Refining a minibinder against a Burkholderiales DNA-binding protein

The starting design was a helical minibinder of 92 residues that sat with its second and third helices against the target, a DNA-binding protein from Burkholderiales. Every structure and binding outcome here was computed, and none was measured in an assay.

The target sequence, possibly a single domain of the protein, was: MTDDLARELNEQFVQQFGPILSSAELVKALGYSSMAAYRQAITRDTVPVPLFQIRNRRGRFALARDVAIWLSEQRRSATMGGSARSTNDAK

The starting binder was: SRAALRRSLRLLRRAARRLRAASSEEEMRRAFMAVIRVIIIINDDNDNDEFIDREYDRLVRAKRSRLSRAALRRIALRALSRVSDRLRRRAQ

Here is the predicted structure of the unmutated complex.
């Protein structure tokens, strides 16, 4: 079940950041307004991707792949659930 | 500034009082969450200070652990004291 957008986003994240995203990168990639907002989400356990810690490294990380998948799902949900658009084909 | 320091210390003291007064699981959970919220605010006000951020991380890990109320209270009170000391040192 391959999602072209998720694959494209993952490739972009990996190219720019490597296979994991750190807290500063996650704030931006997940669309939090600030580090404080991100920390509140961590505390309430509402961050939408799995977070993990790495031995001898500070902070929390997520796989670029998991963020890419989540973003693709958000875009798909928004397109399906909220669209009142006509079904015009642009040619 | 002196006013910003006094405000931060007041927030920390209020959170400590709430922790000490908590007598049920629900009250302790709410008091512990209030401590984390105060630490987030203070960390943000201090440009994500590494020391304060370490205390935040310790609190989140404790929240997710299966610890007694006494242990949670002890951990949170210690964190509040350490952040208070850090703020005073930064103000010098």
């Amino acid at each position: 079940m391959t999602d072209d957008l998720a694959r494209e986003l993952n490739e972009q994240f990996v190219q720019q950041f490597g296979p994991i995203l750190s807290s500063a990168e996650l704030v931006k990639a997940l669309g939090y307004s600030s580090m404080a907002a991100y920390r509140q989400a961590i505390t309430r356990d509402t961050v939408p991707v799995p977070l993990f810690q790495i031995r001898n490294r500070r902070g929390r990380f997520a796989l670029a792949r998991d963020v890419a998948i989540w973003l693709s799902e958000q875009r798909r949900s928004a397109t399906m659930g909220g669209s009142a658009r006509s079904t015009n084909d642009a040619k | 500034s002196r006013a910003a320091l006094r405000r931060s210390l007041r927030l920390l003291r209020r959170a400590a009082r709430r922790l000490r007064a908590a007598s049920s699981e629900e009250e302790m959970r709410r008091a512990f969450m209030a401590v984390i919220r105060v630490i987030i605010i203070i960390n943000d006000d201090n440009d994500n200070d590494e020391f304060i951020d370490r205390e935040y991380d310790r609190l989140v890990r404790a929240k997710r652990s299966r610890l007694s109320r006494a242990a949670l209270r002890r951990i949170a009170l210690r964190a509040l004291s350490r952040v208070s000391d850090r703020l005073r040192r930064r103000a010098q």

On the binder's second helix, M33 and I36 rested on target T43, I40 lay against target A36, R39 and Q40, and D44 touched target A36. From the following loop, N48 hydrogen-bonded to target R39. On the third helix, D53 and D57 formed salt bridges with target R39 and R60, respectively, while Y56 lay along target R39 and hydrogen-bonded to its backbone and to target T43. Binder K63 and R64 reached the target backbone at T43 and I42.

A script chose the replacements. Each candidate was built on, and compared with, the best design so far, called the template.

The first candidate changed D to E at position 44, and it ranked level with the template, which stayed in place. Both acids touched target A36 from the second helix, so the extra length brought no new partner.

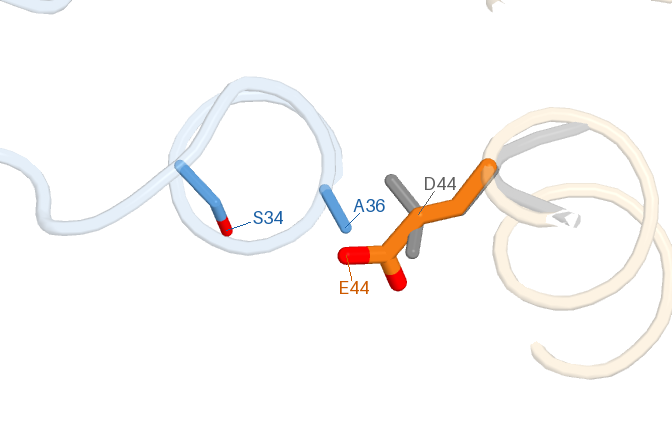
D to E at position 44 beside target S34 and A36, with the old side chain in gray, the new one in orange and target residues in blue. Only one of the repeated predictions is pictured each time, with dashes for its possible hydrogen bonds; the text counts only contacts that most of the models share.

In the binder's loop, N to D at position 48 left predicted binding about the same and was not kept. A hydrogen bond to target R39 became a salt bridge. Charge pairing may have added little because binder D53 already paired with that arginine.

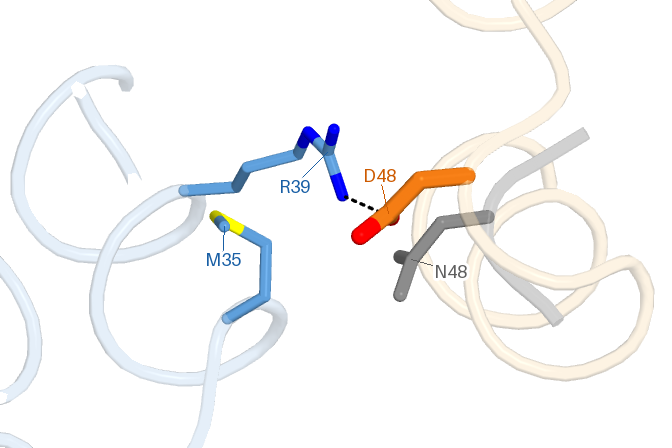
N to D at position 48, with target M35 and R39.

The next candidate combined D to H at position 44, D to Y at position 49, E to R at position 50 and V to E at position 60. It ranked far lower, and could not be placed reliably on the target. In the template, D44 had touched target A36, D49 had no steady partner, and E50 and V60 had only grazed the surface. No single replacement could be blamed.

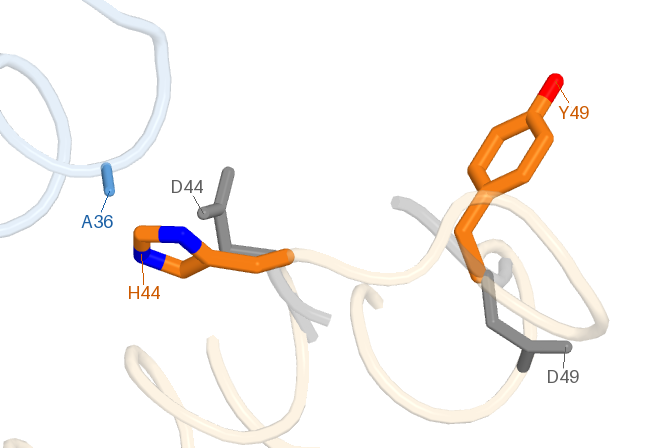
D to H at position 44 and D to Y at position 49, laid onto the template's pose, with target A36.

Another combination, all on the third helix, was E to K at position 50, D to S at position 53, Y to N at position 56 and R to H at position 61. The calculation strongly disfavored it and found no convincing arrangement. It removed both the acid and the ring that had held target R39, a plausible cause, though this candidate could not separate the effects.

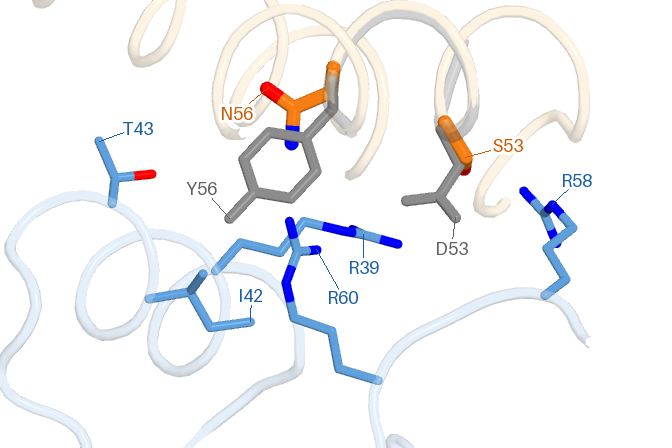
Y to N at position 56 and D to S at position 53, overlaid on the template's pose near target R39, I42 and T43.

With Y to E at position 56 alone, computed binding went down sharply. The tyrosine had covered target R39 and made hydrogen bonds there and at target T43; with glutamate, the binder's placement became uncertain. An acid near an arginine can look attractive, but it apparently could not stand in for the broad ring.

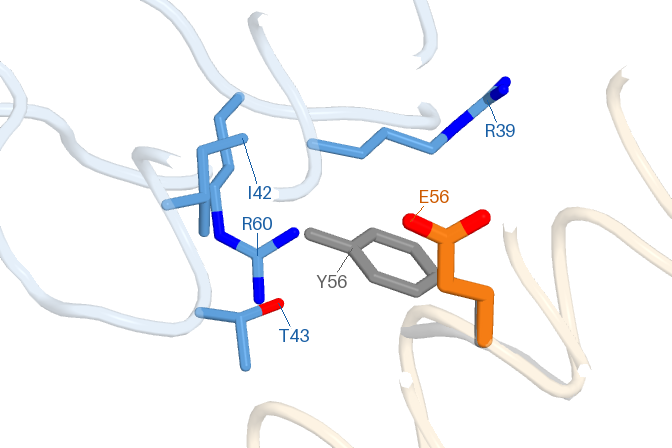
Y to E at position 56, laid onto the template's pose, with target R39, I42, T43 and R60.

Changing E to T at position 50 was predicted to impair binding. Both side chains merely brushed target R58, so the contacts did not explain the drop. A loss of longer-range attraction to that arginine was one possibility.

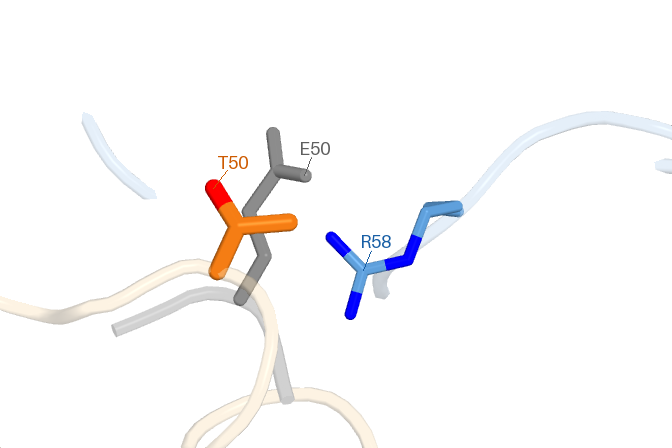
E to T at position 50, beside target R58.

On the second helix, I to V at position 40 gave a candidate predicted to bind much more weakly. Isoleucine had fitted against target A36, R39 and Q40, and with valine no dependable complex emerged. Valine is only one carbon smaller, which suggested that this patch needed filling quite exactly.

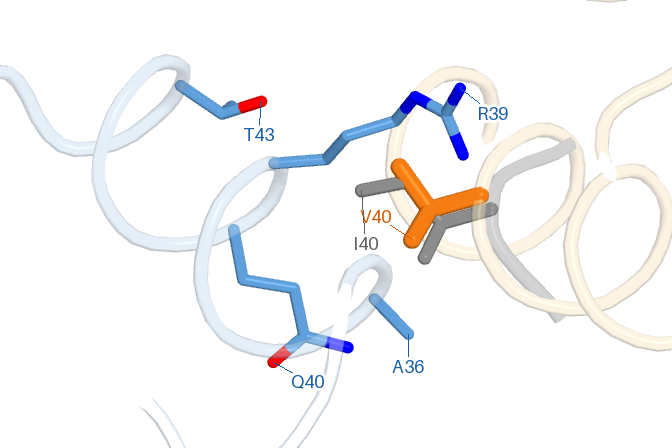
I to V at position 40, with target A36, R39, Q40 and T43.

The candidate with D to Q at position 53 ranked far below the template. Aspartate had formed a salt bridge with target R39, whereas the longer, neutral glutamine left the binder without a clear position. The charge pair probably helped to anchor the third helix.

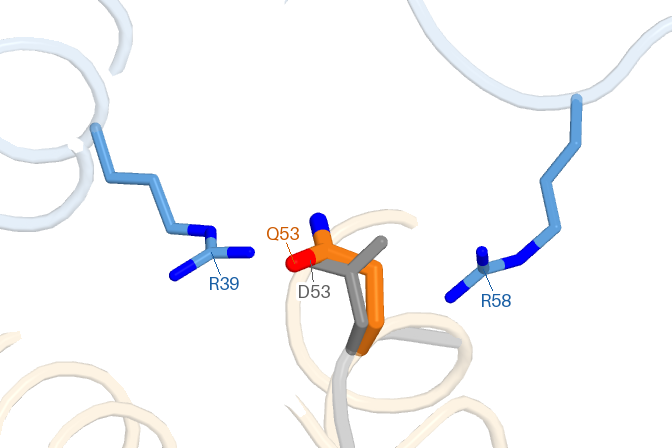
D to Q at position 53, overlaid on the template's pose, with target R39 and R58.

Next came V to S at position 60, which was heavily disfavored by the calculation. The valine had made only light contact with target I42, T43 and R60, yet the serine variant had no trustworthy placement. Those contacts hardly explained so large an effect. Serine may have weakened the helix or removed useful nonpolar surface.

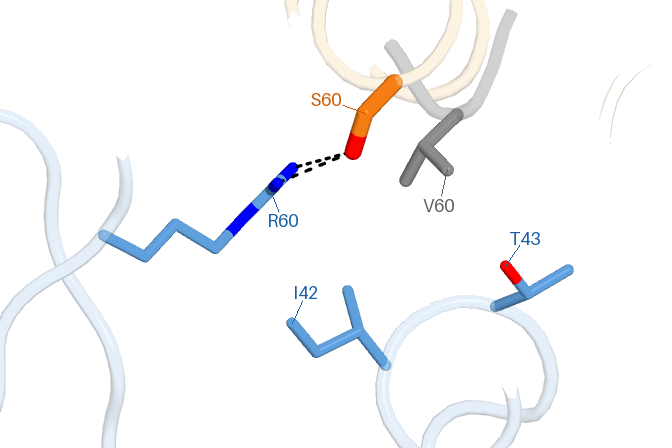
V to S at binder position 60, facing target I42, T43 and R60.

Replacing R with Y at position 61 made no appreciable difference to the ranking, and the template stood. Arginine had skimmed target Q53 and R60, and tyrosine found no lasting contact. Simply removing a positive charge there seemed to accomplish little.

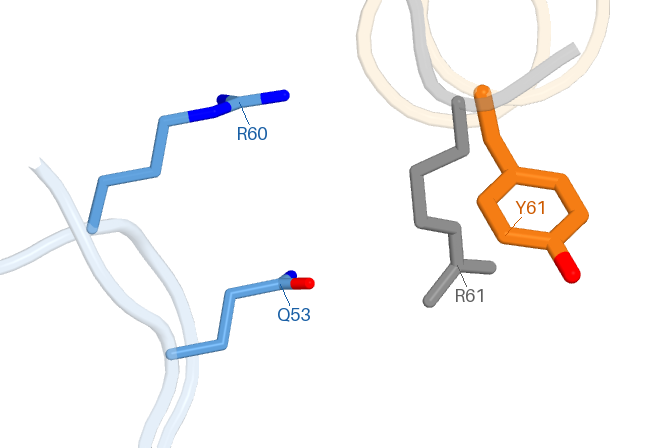
R to Y at position 61, with target Q53 and R60.

For I to A at position 40, computed binding fell steeply, and the complex was poorly defined. A lone methyl group presumably could not span target A36, R39 and Q40 as isoleucine had, in keeping with the valine result.

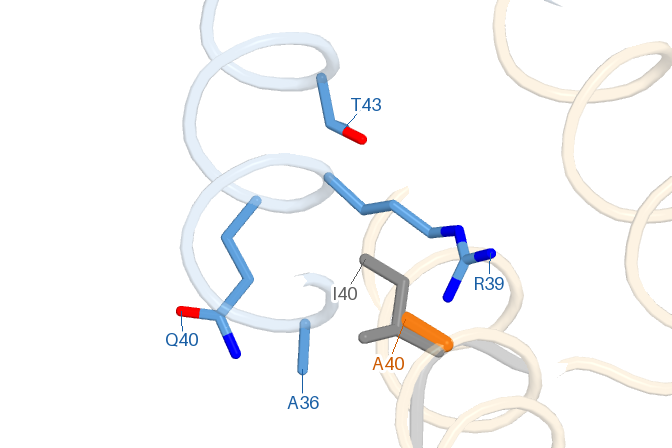
I to A at position 40, laid onto the template's pose, with target A36, R39, Q40 and T43.

On the third helix, D to M at position 57 was predicted to impair binding severely. The aspartate had paired with target R60, and the methionine variant could not be positioned with confidence. A flexible, uncharged side chain apparently offered nothing to make up for that salt bridge.

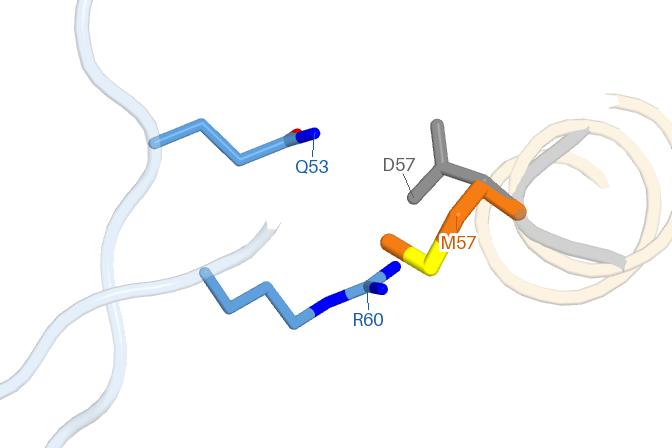
D to M at position 57, overlaid on the template's pose, with target Q53 and R60.

With K to Q at position 63, the ranking was essentially unchanged, so lysine stayed. Glutamine preserved the hydrogen bond to the backbone of target T43 but gave up the packing against that residue, which therefore seemed dispensable.

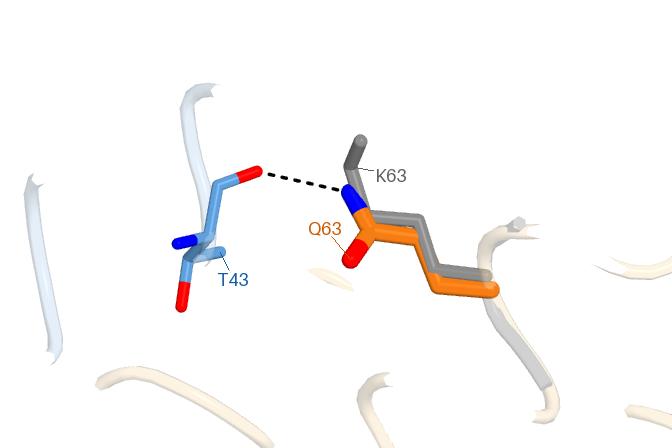
K to Q at position 63, beside target T43.

The candidate carrying R to D at position 61 was predicted to bind more tightly, and it became the template. Where arginine had only hovered by target Q53 and R60, aspartate formed a salt bridge with target R60. Since neutral tyrosine had made no difference, the gain likely came from adding the opposite charge more than from removing the like one.

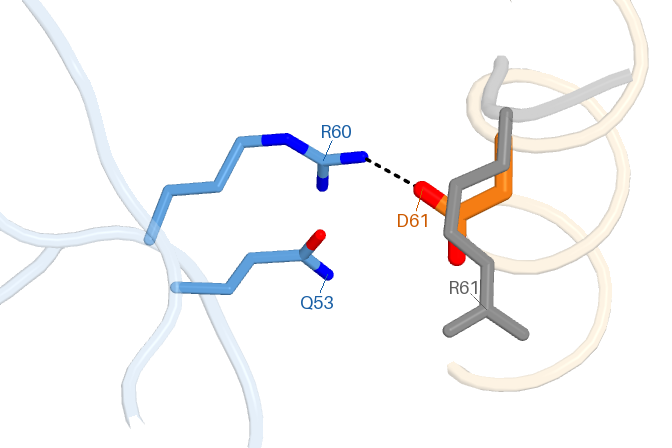
R to D at position 61, with target Q53 and R60.

On that template, Y to F at position 56 was favored by the calculation and was carried forward along with D61. The hydrogen bonds to target T43 and the R39 backbone vanished with the hydroxyl. The ring, however, stayed against target R39 and now met target I42, and binder V60 also settled onto that isoleucine. Together with the glutamate result, this suggested that nonpolar packing mattered more here than hydrogen bonding.

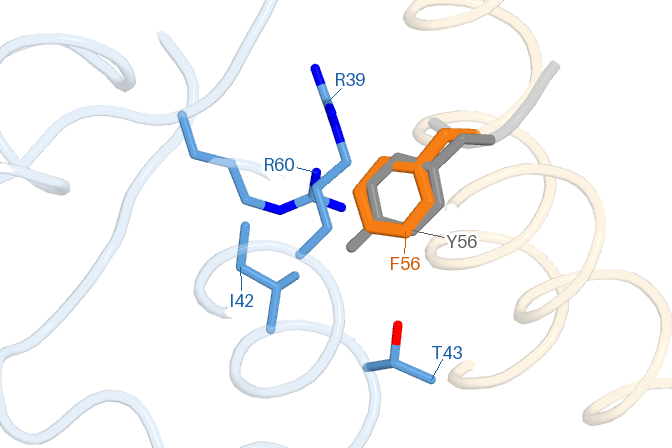
Y to F at position 56, with target R39, I42, T43 and R60.

After E to D at position 50, computed binding held about steady, and the replacement was not adopted. Glutamate had no stable contact in this template, while aspartate lay against target R58 and formed a salt bridge. Given the earlier drop with threonine, a negative charge nearby may have been enough, with or without direct pairing.

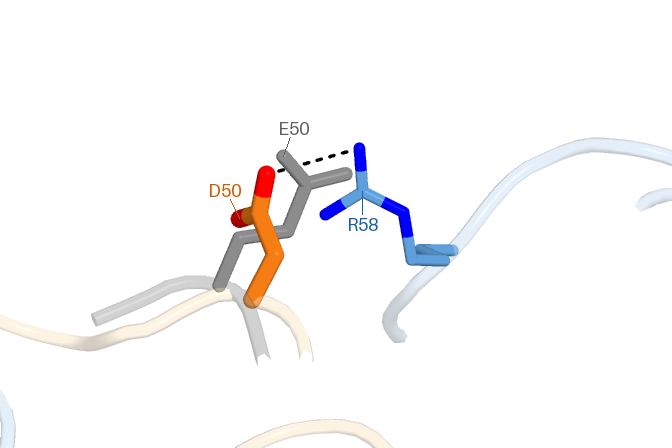
E to D at position 50, beside target R58.

Changing D to W at position 57 gave a candidate that ranked far lower. The acid that paired with target R60 was gone, and no reliable binding position was found, even with binder D61 present. The large ring may have been hard to accommodate among its neighbors in this template.

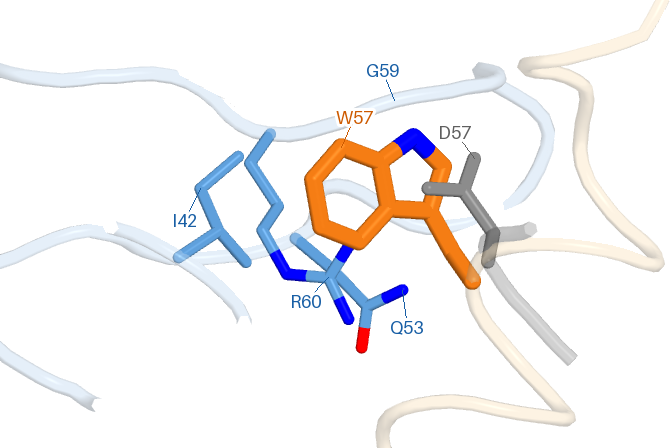
D to W at position 57, laid onto the template's pose, with target I42, Q53, G59 and R60.

With I to M at position 40, the binder was predicted to bind far more weakly. Methionine still touched target R39 but lost target A36 and Q40. As valine and alanine had also fared badly, the site seemed to need both the size and the branched shape of isoleucine.

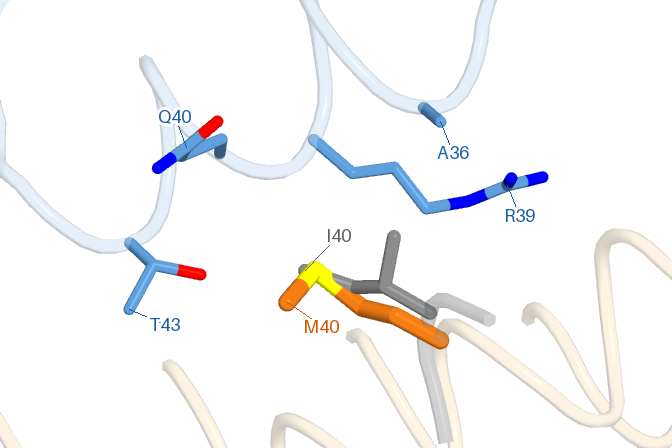
I to M at position 40, with target A36, R39, Q40 and T43.

Another candidate brought together M to L at position 33, N to L at position 43, D to W at position 57 and R to Q at position 64. It ranked higher and became the template. On the second helix, L33 made less contact with target T43 than methionine had, while L43 pressed against target R39, which asparagine had only grazed. W57 traded the salt bridge for broad packing across target Y38, I42, R58, G59 and R60, and binder V60 lost its contact with target R60.

Binder R64 had hydrogen-bonded to the backbone of target I42 and paired with target D45, but it had also held a positive charge close to target R60. Q64 instead hydrogen-bonded to that arginine. Because tryptophan alone had ranked far lower, its effect evidently depended on the accompanying replacements. The smaller, neutral glutamine may have made room for it, but no candidate tested that pair separately, so the credit belonged to the group.

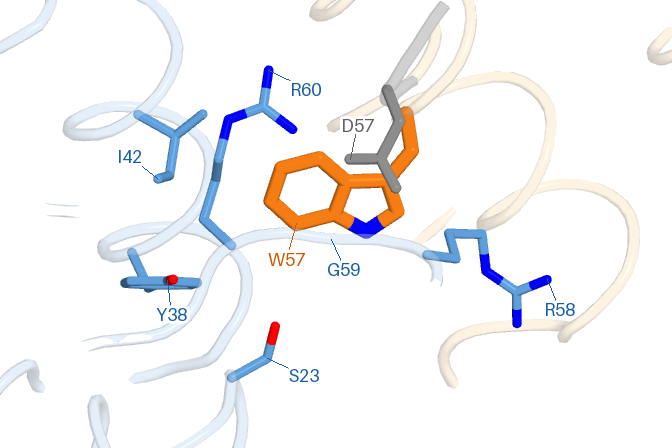
D to W at position 57, with target S23, Y38, I42, R58, G59 and R60.

That candidate was the best design overall, ranking far above the start with a confidently predicted interface. It carried M to L at position 33, N to L at position 43, Y to F at position 56, D to W at position 57, R to D at position 61 and R to Q at position 64.

Its sequence was: SRAALRRSLRLLRRAARRLRAASSEEEMRRAFLAVIRVIIIILDDNDNDEFIDREFWRLVDAKQSRLSRAALRRIALRALSRVSDRLRRRAQ

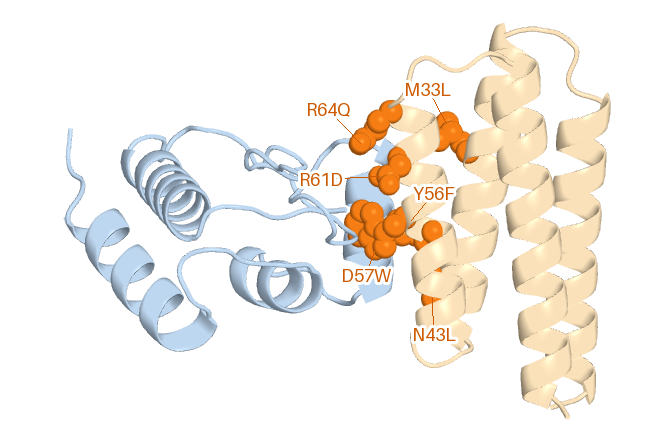
The whole final complex, with the target in pale blue, the binder in pale orange and side chains that differ from the start as orange spheres.

Against this target, the predictions favored a closely fitted nonpolar center flanked by acids facing the target's arginines. The center was an isoleucine at binder position 40 against target A36, R39 and Q40, an aromatic ring at 56, preferably phenylalanine, over target R39 and I42, and a valine at 60 on target I42. Around it, the calculation favored aspartate at binder position 53, paired in the final design with target R39 and R58, aspartate at 61 for target R60, and either acid at 50. Binder position 57 called for aspartate unless tryptophan came with leucines at 33 and 43 and glutamine at 64, the combination that ranked highest.

Binder positions 44, 48 and 63 tolerated the modest polar replacements tried there. The changes to avoid, according to the predictions, were shrinking or reshaping the isoleucine at 40, making 56 or 60 small or strongly polar, and removing the acid at 50, 53 or 57 with nothing else altered.